# Shaping a helical minibinder against an SRPBCC family protein

The starting design is a 94-residue helical minibinder that lies against an SRPBCC family protein from Actinomycetes, chiefly through its first and fourth helices.

Target sequence: MRFEVTTLASPEQVREALTDFTDRRLRIWSRTLDPRTYEVRELGDTWAVARESTAGSPFWVVCRYDWSDPDVVRWTVEECSWGGSGEGSVRATPTDGGGSRVEAEWTYTGATRRRDKMLLPMIGSAPMRAIIARGWTQALDRFAASPP

Starting binder: MIYVFAFFELLVLIAYAKVNGNKKIVKKLLKLLKKELNKWLDETSKEEFYEELGMSKEEFERKSESFAKHFFPEEGDEEFKKEFLKIIKDVINR

Here is the predicted structure of the unmutated complex.
């Protein structure tokens, strides 16, 4: 899966929003993140381990995030409800006027149950990309305008 | 197995129609969701339904409330939210 959004948030603000693993993450990503599933397991200066699920999703993931590289936020799947694996990354580059172009990419694989083999590709579908892209634009523009 | 796929596909399509402002399509898809869930439960036991769904009754209710909160958050969404949650509640109470 790959998508791009344009946001008013600066590259620094995009990185801040993506790497907040306090309870504020639930407020920043209130239209995406299921609060009942969200659990921070480990948190360091440039890395975190957290369990997350998109609202209404049949899946949950435990991801190890790493933002030691200032140009990219990366993650790998340590544990997930489909028993497989995955990885992803987000990069933000400046646009004219102080905002960002945000490029997101991720791949989730290794489903073995028939249900999961049928449902996992739906995450990367064109309708799902459109929903996610709009949600990210909305969250990041709101964060830029009124950082909590 | 085809029922569980149809259910989550309908959720994605409802969400997609909602974010695009296609209220007529949202209403049509909610009617279809009710029809497909009724058909699924007419053909399977409640125990089999939750096994195929891959979640408990309590988890299904919670995930459905989370979906409704996320995709019907606005003041103008109250009718859609009410209709969706009634469909879910009727399944739970069946």
């Amino acid at each position: 899966m790959r998508f791009e959004v344009t946001t008013l948030a600066s590259p620094e603000q995009v990185r801040e929003a993506l790497t907040d693993f306090t309870d504020r993450r639930l407020r920043i990503w209130s239209r995406t993140l299921d609060p009942r599933t969200y659990e921070v397991r480990e948190l360091g200066d440039t890395w975190a381990v957290a369990r997350e699920s998109t609202a209404g999703s049949p899946f949950w993931v435990v991801c190890r995030y790493d933002w030691s590289d200032p140009d990219v936020v990366r993650w790998t799947v340590e544990e997930c409800s489909w028993g497989g694996s995955g990885e992803g990354s987000v990069r933000a580059t400046p646009t004219d006027g102080g905002g960002s172009r945000v490029e997101a990419e991720w791949t989730y694989t290794g489903a073995t149950r028939r249900r999961d083999k049928m449902l996992l590709p739906m995450i990367g579908s064109a309708p799902m990309r459109a929903i996610i892209a709009r949600g990210w634009t909305q969250a990041l523009d709101r964060f830029a305008a009124s950082p909590p | 197995m085809i029922y569980v796929f149809a259910f989550f596909e309908l959720l994605v399509l409802i969400a997609y129609a909602k974010v695009n402002g296609n209220k007529k399509i949202v209403k049509k898809l909610l009617k279809l969701l009710k029809k497909e869930l009724n058909k699924w439960l007419d053909e399977t036991s409640k125990e089999e339904f939750y096994e195929e769904l891959g979640m408990s009754k309590e988890e299904f209710e919670r995930k459905s409330e989370s979906f409704a909160k996320h995709f019907f958050p606005e003041e103008g969404d109250e009718e859609f939210k009410k209709e969706f949650l009634k469909i879910i509640k009727d399944v739970i109470n069946r």

Binder helix 1 runs along the target's M118, L119, M122, P127 and I131, while helix 4 faces the region from R31 to R36 and the loop from S53 to P58. All structures and binding outcomes here come from computation rather than experiment. Each step modifies the current lead, the best design so far. Mutated positions belong to the binder, and the residues they touch belong to the target.

## The two main helices

The first step is F8→Y/R62→Y/H70→A/F71→V. In helix 1, F8 rests on P58 and L119. In helix 4, R62 forms a salt bridge with D34 but lies near the positive R36, H70 hydrogen-bonds to the backbone of R31 and T32, and F71 touches I131. The complex is predicted to be far tighter, and this variant becomes the current lead.

Y8 adds M122, while Y62 hydrogen-bonds to D34 and the R36 backbone. Binder S66 also bonds to D34, although A70 and V71 give up contacts. Tyrosine 62 plausibly satisfies D34 without repelling R36, but no single mutation can be credited.

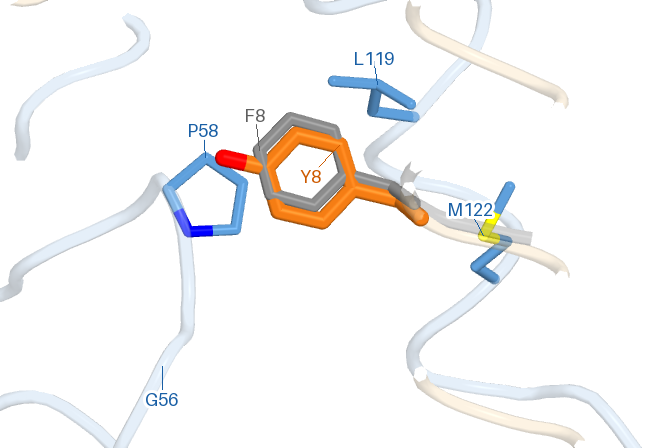
F8→Y beside target P58, L119 and M122, with the old side chain gray, the new one orange and target residues blue. Each close-up shows one of several predicted models, with close polar atoms joined by dashes; the discussion ignores those that don't recur across predictions.

Next comes F5→S/E52→Q/L53→M/S66→T. F5 covers M118 and M122, E52 grazes R115, L53 makes a backbone hydrogen bond with R115, and S66 bonds to D34. The variant is predicted to bind much worse. Positions 52 and 53 behave as before, but S5 loses M122 and T66 trades D34 for A55 and G56. Reduced hydrophobic cover and the missing D34 bond are both plausible causes.

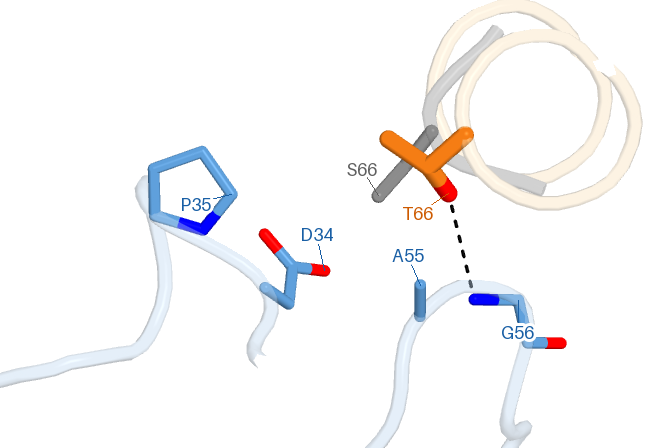
S66→T near target D34, A55 and G56.

In Y16→K/I25→E/K63→F, helix 1's Y16 starts against P127, A130 and I131, and I25 in helix 2 has no stable contact. K63 pairs with D34 and hydrogen-bonds to S53 and the S57 backbone. The prediction makes this set a heavy loser for binding. The binder shifts, K16 keeps only P127, and F63 meets P58 and M122. The new packing may not repay the lost polar bonds, and binder K18 now approaches the like-charged R134.

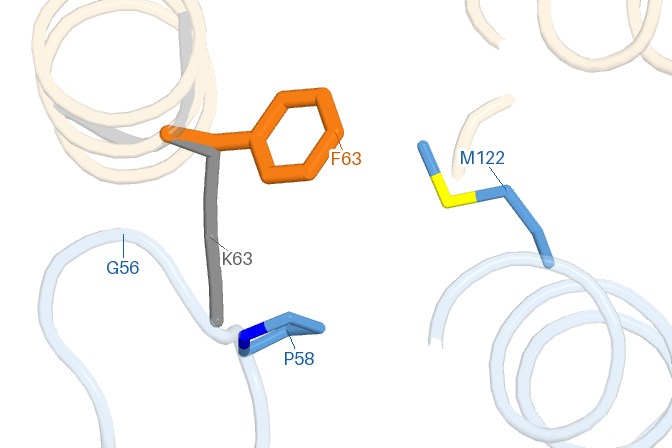
K63→F near target P58 and M122, with the old binder laid onto the new pose.

The step V4→W/Y62→Q/P73→W alters V4, which touches R115, Y62 at D34 and R36, and the loop residue P73, which lies on R31. Carrying these mutations, the binder is severely impaired in modelled binding. Both tryptophans gain partners, W4 reaching M118 and L119 and W73 reaching Q138, but Q62 retains only R36. Extra bulk at the edges seems a poor substitute for the tyrosine's interactions.

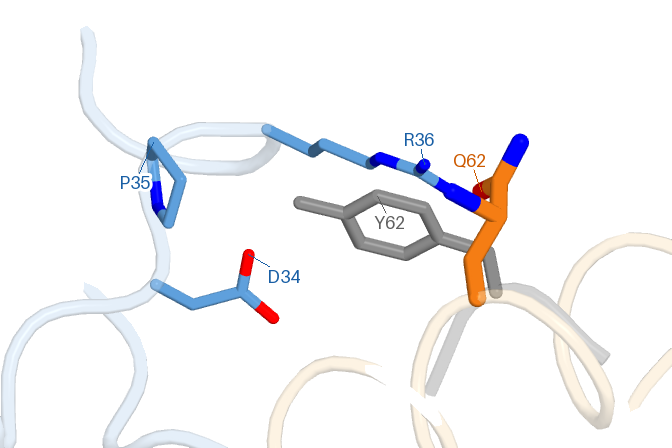
Y62→Q beside target D34, P35 and R36.

Before V12→I/S66→R/F67→V, V12 in helix 1 touches M128, S66 bonds to D34, and F67 lies on G56. The computed result is probably no real difference in affinity, so the lead stays. I12 adds M122 and R66 bonds to the backbone of S30 and L33, while V67 makes little contact and binder Y62 and K63 lose hydrogen bonds. Gains and losses may cancel, and the bond from S66 to D34 appears replaceable.

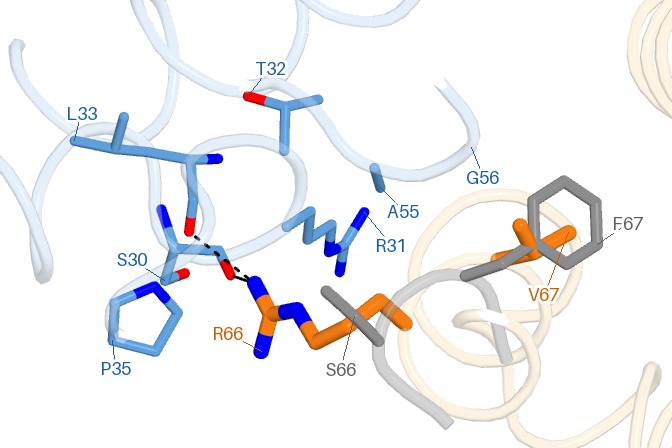
S66→R and F67→V near target S30, L33, P35, A55 and G56.

F5→N/Y62→W/S66→L/P73→Q changes the residues that cover M118 and M122, bond to D34 and touch R31. The model flags a possible large loss of affinity. It cannot place this binder reliably, so there are no new contacts to interpret. Removing a hydrophobic ring and two hydroxyl partners of D34 together may be too disruptive.

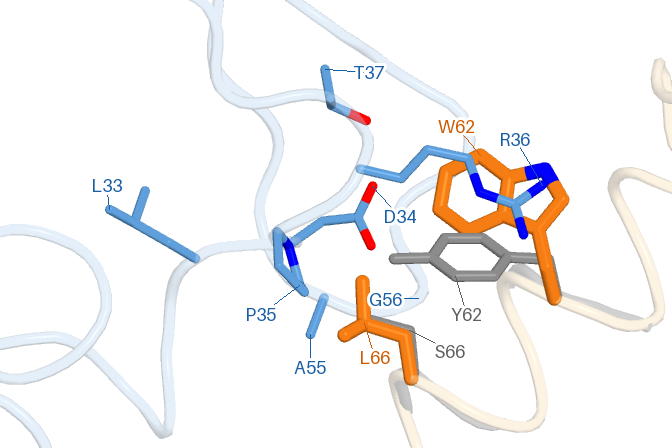
Y62→W and S66→L near target D34, R36 and A55, with the variant laid onto the earlier design's pose.

## The rim and the hydrophobic patch

Y16→L/E74→Y replaces the ring lying on P127, A130 and I131, along with a loop glutamate that skims R31. The predicted complex is about as tight as the lead's, and neither mutation is kept. L16 holds P127 and I131, and Y74 lies against R31 and hydrogen-bonds to it. Position 16 may not need a ring, although Y74 could be masking a cost.

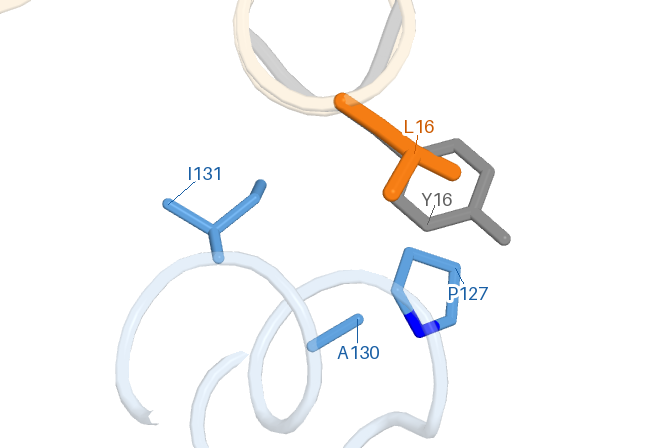
Y16→L beside target P127, A130 and I131.

With Y8→W/E52→N, the starting points are Y8 on P58, L119 and M122, and E52 at the fringe of R115. This variant is expected to bind much worse. W8 keeps all three partners and adds G56, N52 remains marginal, and binder A70 leaves R31. The contacts do not explain so large a drop, though the larger ring might fit awkwardly.

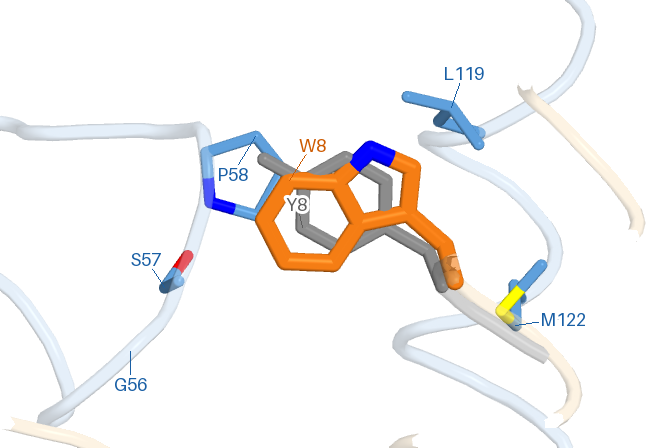
Y8→W among target G56, P58, L119 and M122.

## Around the target's D34

E9→S/Y62→H/A70→H/V71→F restores two starting residues. In the lead, E9 just reaches M122, Y62 bonds to D34 and R36, A70 touches R31, and V71 has no steady partner. The set ranks as a loser for predicted binding. H70 and F71 recover contacts with A55 and I131, and H62 still bonds to D34. However, its bond to the R36 backbone is absent, as is the bond from S66 to D34, suggesting a weaker polar network.

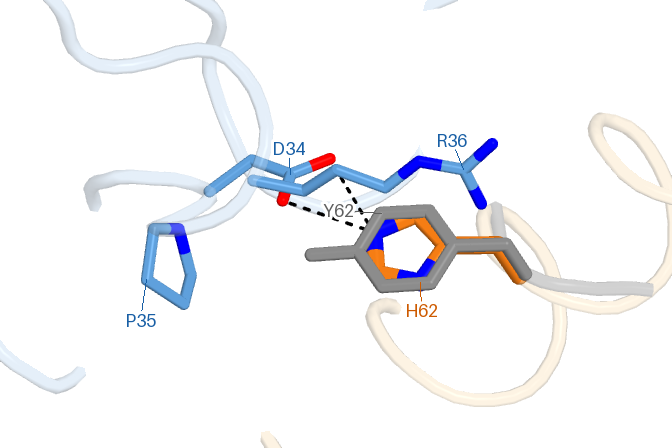
Y62→H beside target D34, P35 and R36.

Y16→F/Y62→L removes two hydroxyls, from the residue on P127, A130 and I131 and from the residue bonded to D34. The binder's computed binding is strongly impaired. F16 loses I131, L62 touches only R36, and binder Y8 leaves M122. Since an earlier variant tolerated leucine at 16, suspicion falls mainly on L62, which cannot hydrogen-bond to D34.

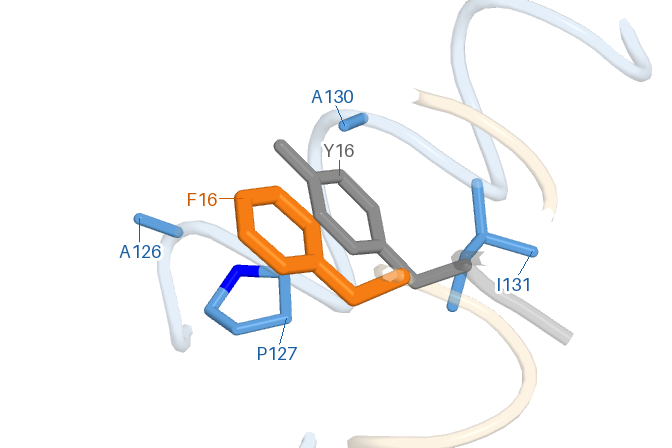
Y16→F beside target P127, A130 and I131.

## The binder's loop and the start of helix 4

G54→E/K69→R changes a loop glycine that brushes R115 and a helix 4 lysine with no lasting contact. The computed verdict is a probable gain in affinity, and both mutations enter the lead. E54 forms salt bridges with R113 and R115, while R69 still has no steady partner. Placing a carboxylate beside clustered arginines is the likely benefit, although the mutations are not tested separately.

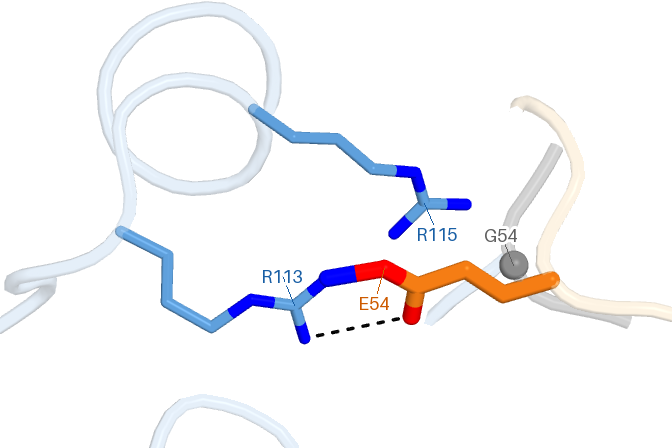
G54→E beside target R113 and R115.

Y16→K/M55→F/K63→F revisits two earlier mutations. Y16 covers P127, A130 and I131, the loop residue M55 makes no stable contact, and K63 now bonds only to the S57 backbone. The prediction signals a possible affinity gain, making this the current lead.

The binder shifts again, with K16 touching only P127. F55 settles on R115 and L119, and F63 on P58, L119 and M122, so the rings may form a hydrophobic cluster with binder Y8. The earlier variant with K16 and F63 carried E25 and lacked E54, F55 and R69, suggesting that their value depends on context.

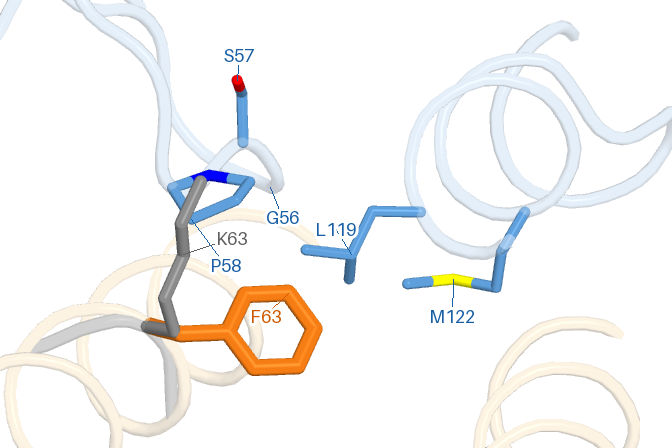
K63→F near target P58, L119 and M122, with the old binder laid onto the new pose.

## The aromatic cluster and its neighbors

F5→Y/V19→H/F63→Y adds polarity to F5 on M118, V19 on A130 and I131, and F63 on P58, L119 and M122. V19 also makes a backbone hydrogen bond with R134. The modelled complex is much less tight. Y5 keeps M118, but H19 retains only A130, and Y63 leaves L119 and M122 for G56 and S57. Binder Y62 loses D34, and E59 loses its salt bridge to R115. Polar groups probably suit these hydrophobic sites poorly.

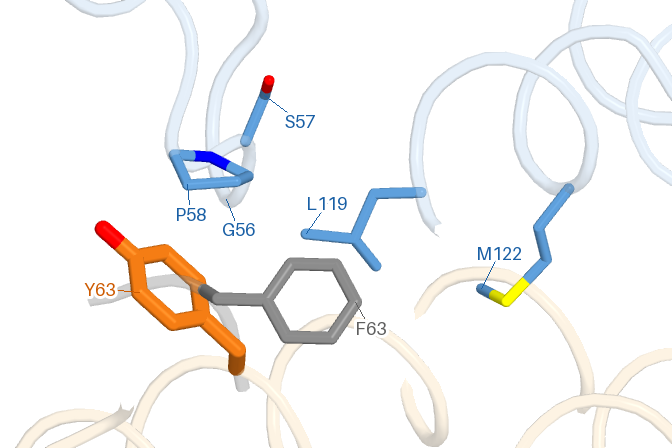
F63→Y among target G56, S57, P58, L119 and M122.

Y8→N/Y62→K/P73→Q replaces Y8 on M118, L119 and M122, Y62 at D34 and P58, and P73 at the edge of R31. The variant is predicted to bind worse. N8 keeps only M122, K62 makes no bridge to D34, and Q73 touches the target only lightly. Losing both rings likely thins the packing.

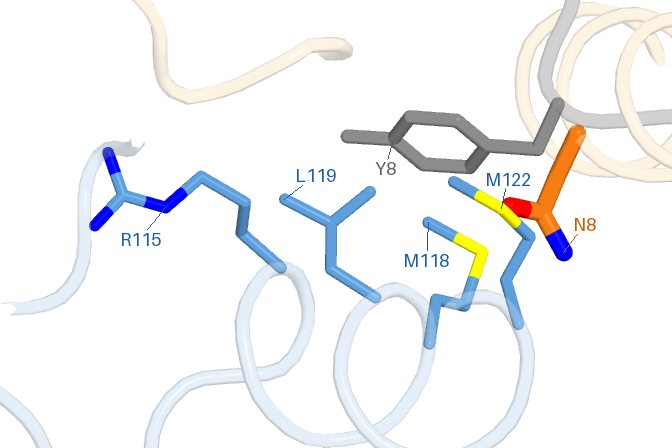
Y8→N near target M118, L119 and M122.

F55→M/Y62→R/R69→K returns three positions to their starting residues. F55 lies on R115 and L119, Y62 contacts D34 and P58, and R69 now rests on A55. This set loses in predicted binding. M55 keeps both partners and K69 bonds to the backbone of S30 and L33. R62 bridges to D34 but again sits near R36, while binder F67 and V71 leave M128. Charge repulsion and lost packing may both contribute.

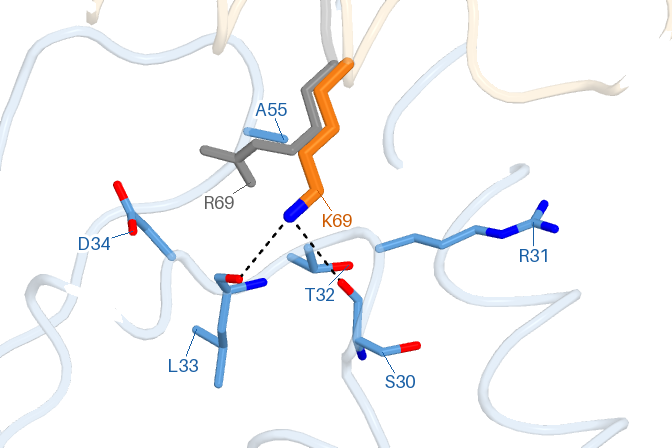
R69→K near target S30, R31, L33 and A55.

## What this target wants

The best design carries F8→Y/Y16→K/G54→E/M55→F/R62→Y/K63→F/K69→R/H70→A/F71→V. It has a confidently modelled interface and is predicted to bind far better than the start.

Final binder: MIYVFAFYELLVLIAKAKVNGNKKIVKKLLKLLKKELNKWLDETSKEEFYEELEFSKEEFEYFSESFARAVFPEEGDEEFKKEFLKIIKDVINR

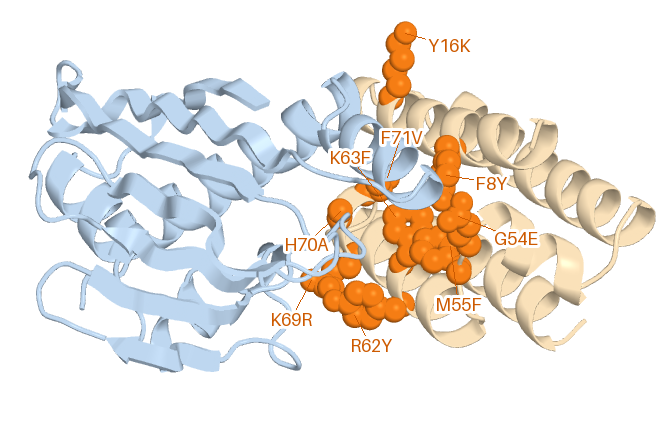
The final complex, with the target pale blue, the binder pale orange and side chains that differ from the start as orange spheres.

The predictions favor aromatic residues at binder positions 5, 8, 55 and 63, covering the target's P58, M118, L119 and M122. Compact hydrophobic residues at 12, 19 and 71 extend this cover toward P127, M128 and I131. Acidic residues at 54 and 59 complement the target's arginines from R113 to R115. Position 62 favors tyrosine, a neutral ring that can hydrogen-bond to D34, and every variant replacing it fares worse.

The predictions argue against small polar residues at 5 and 8, tryptophan at 8, added polarity at 19, tyrosine at 63, and positive charge near the target's R36. Because every step combines mutations, these preferences are inferences, best applied to neighboring positions together.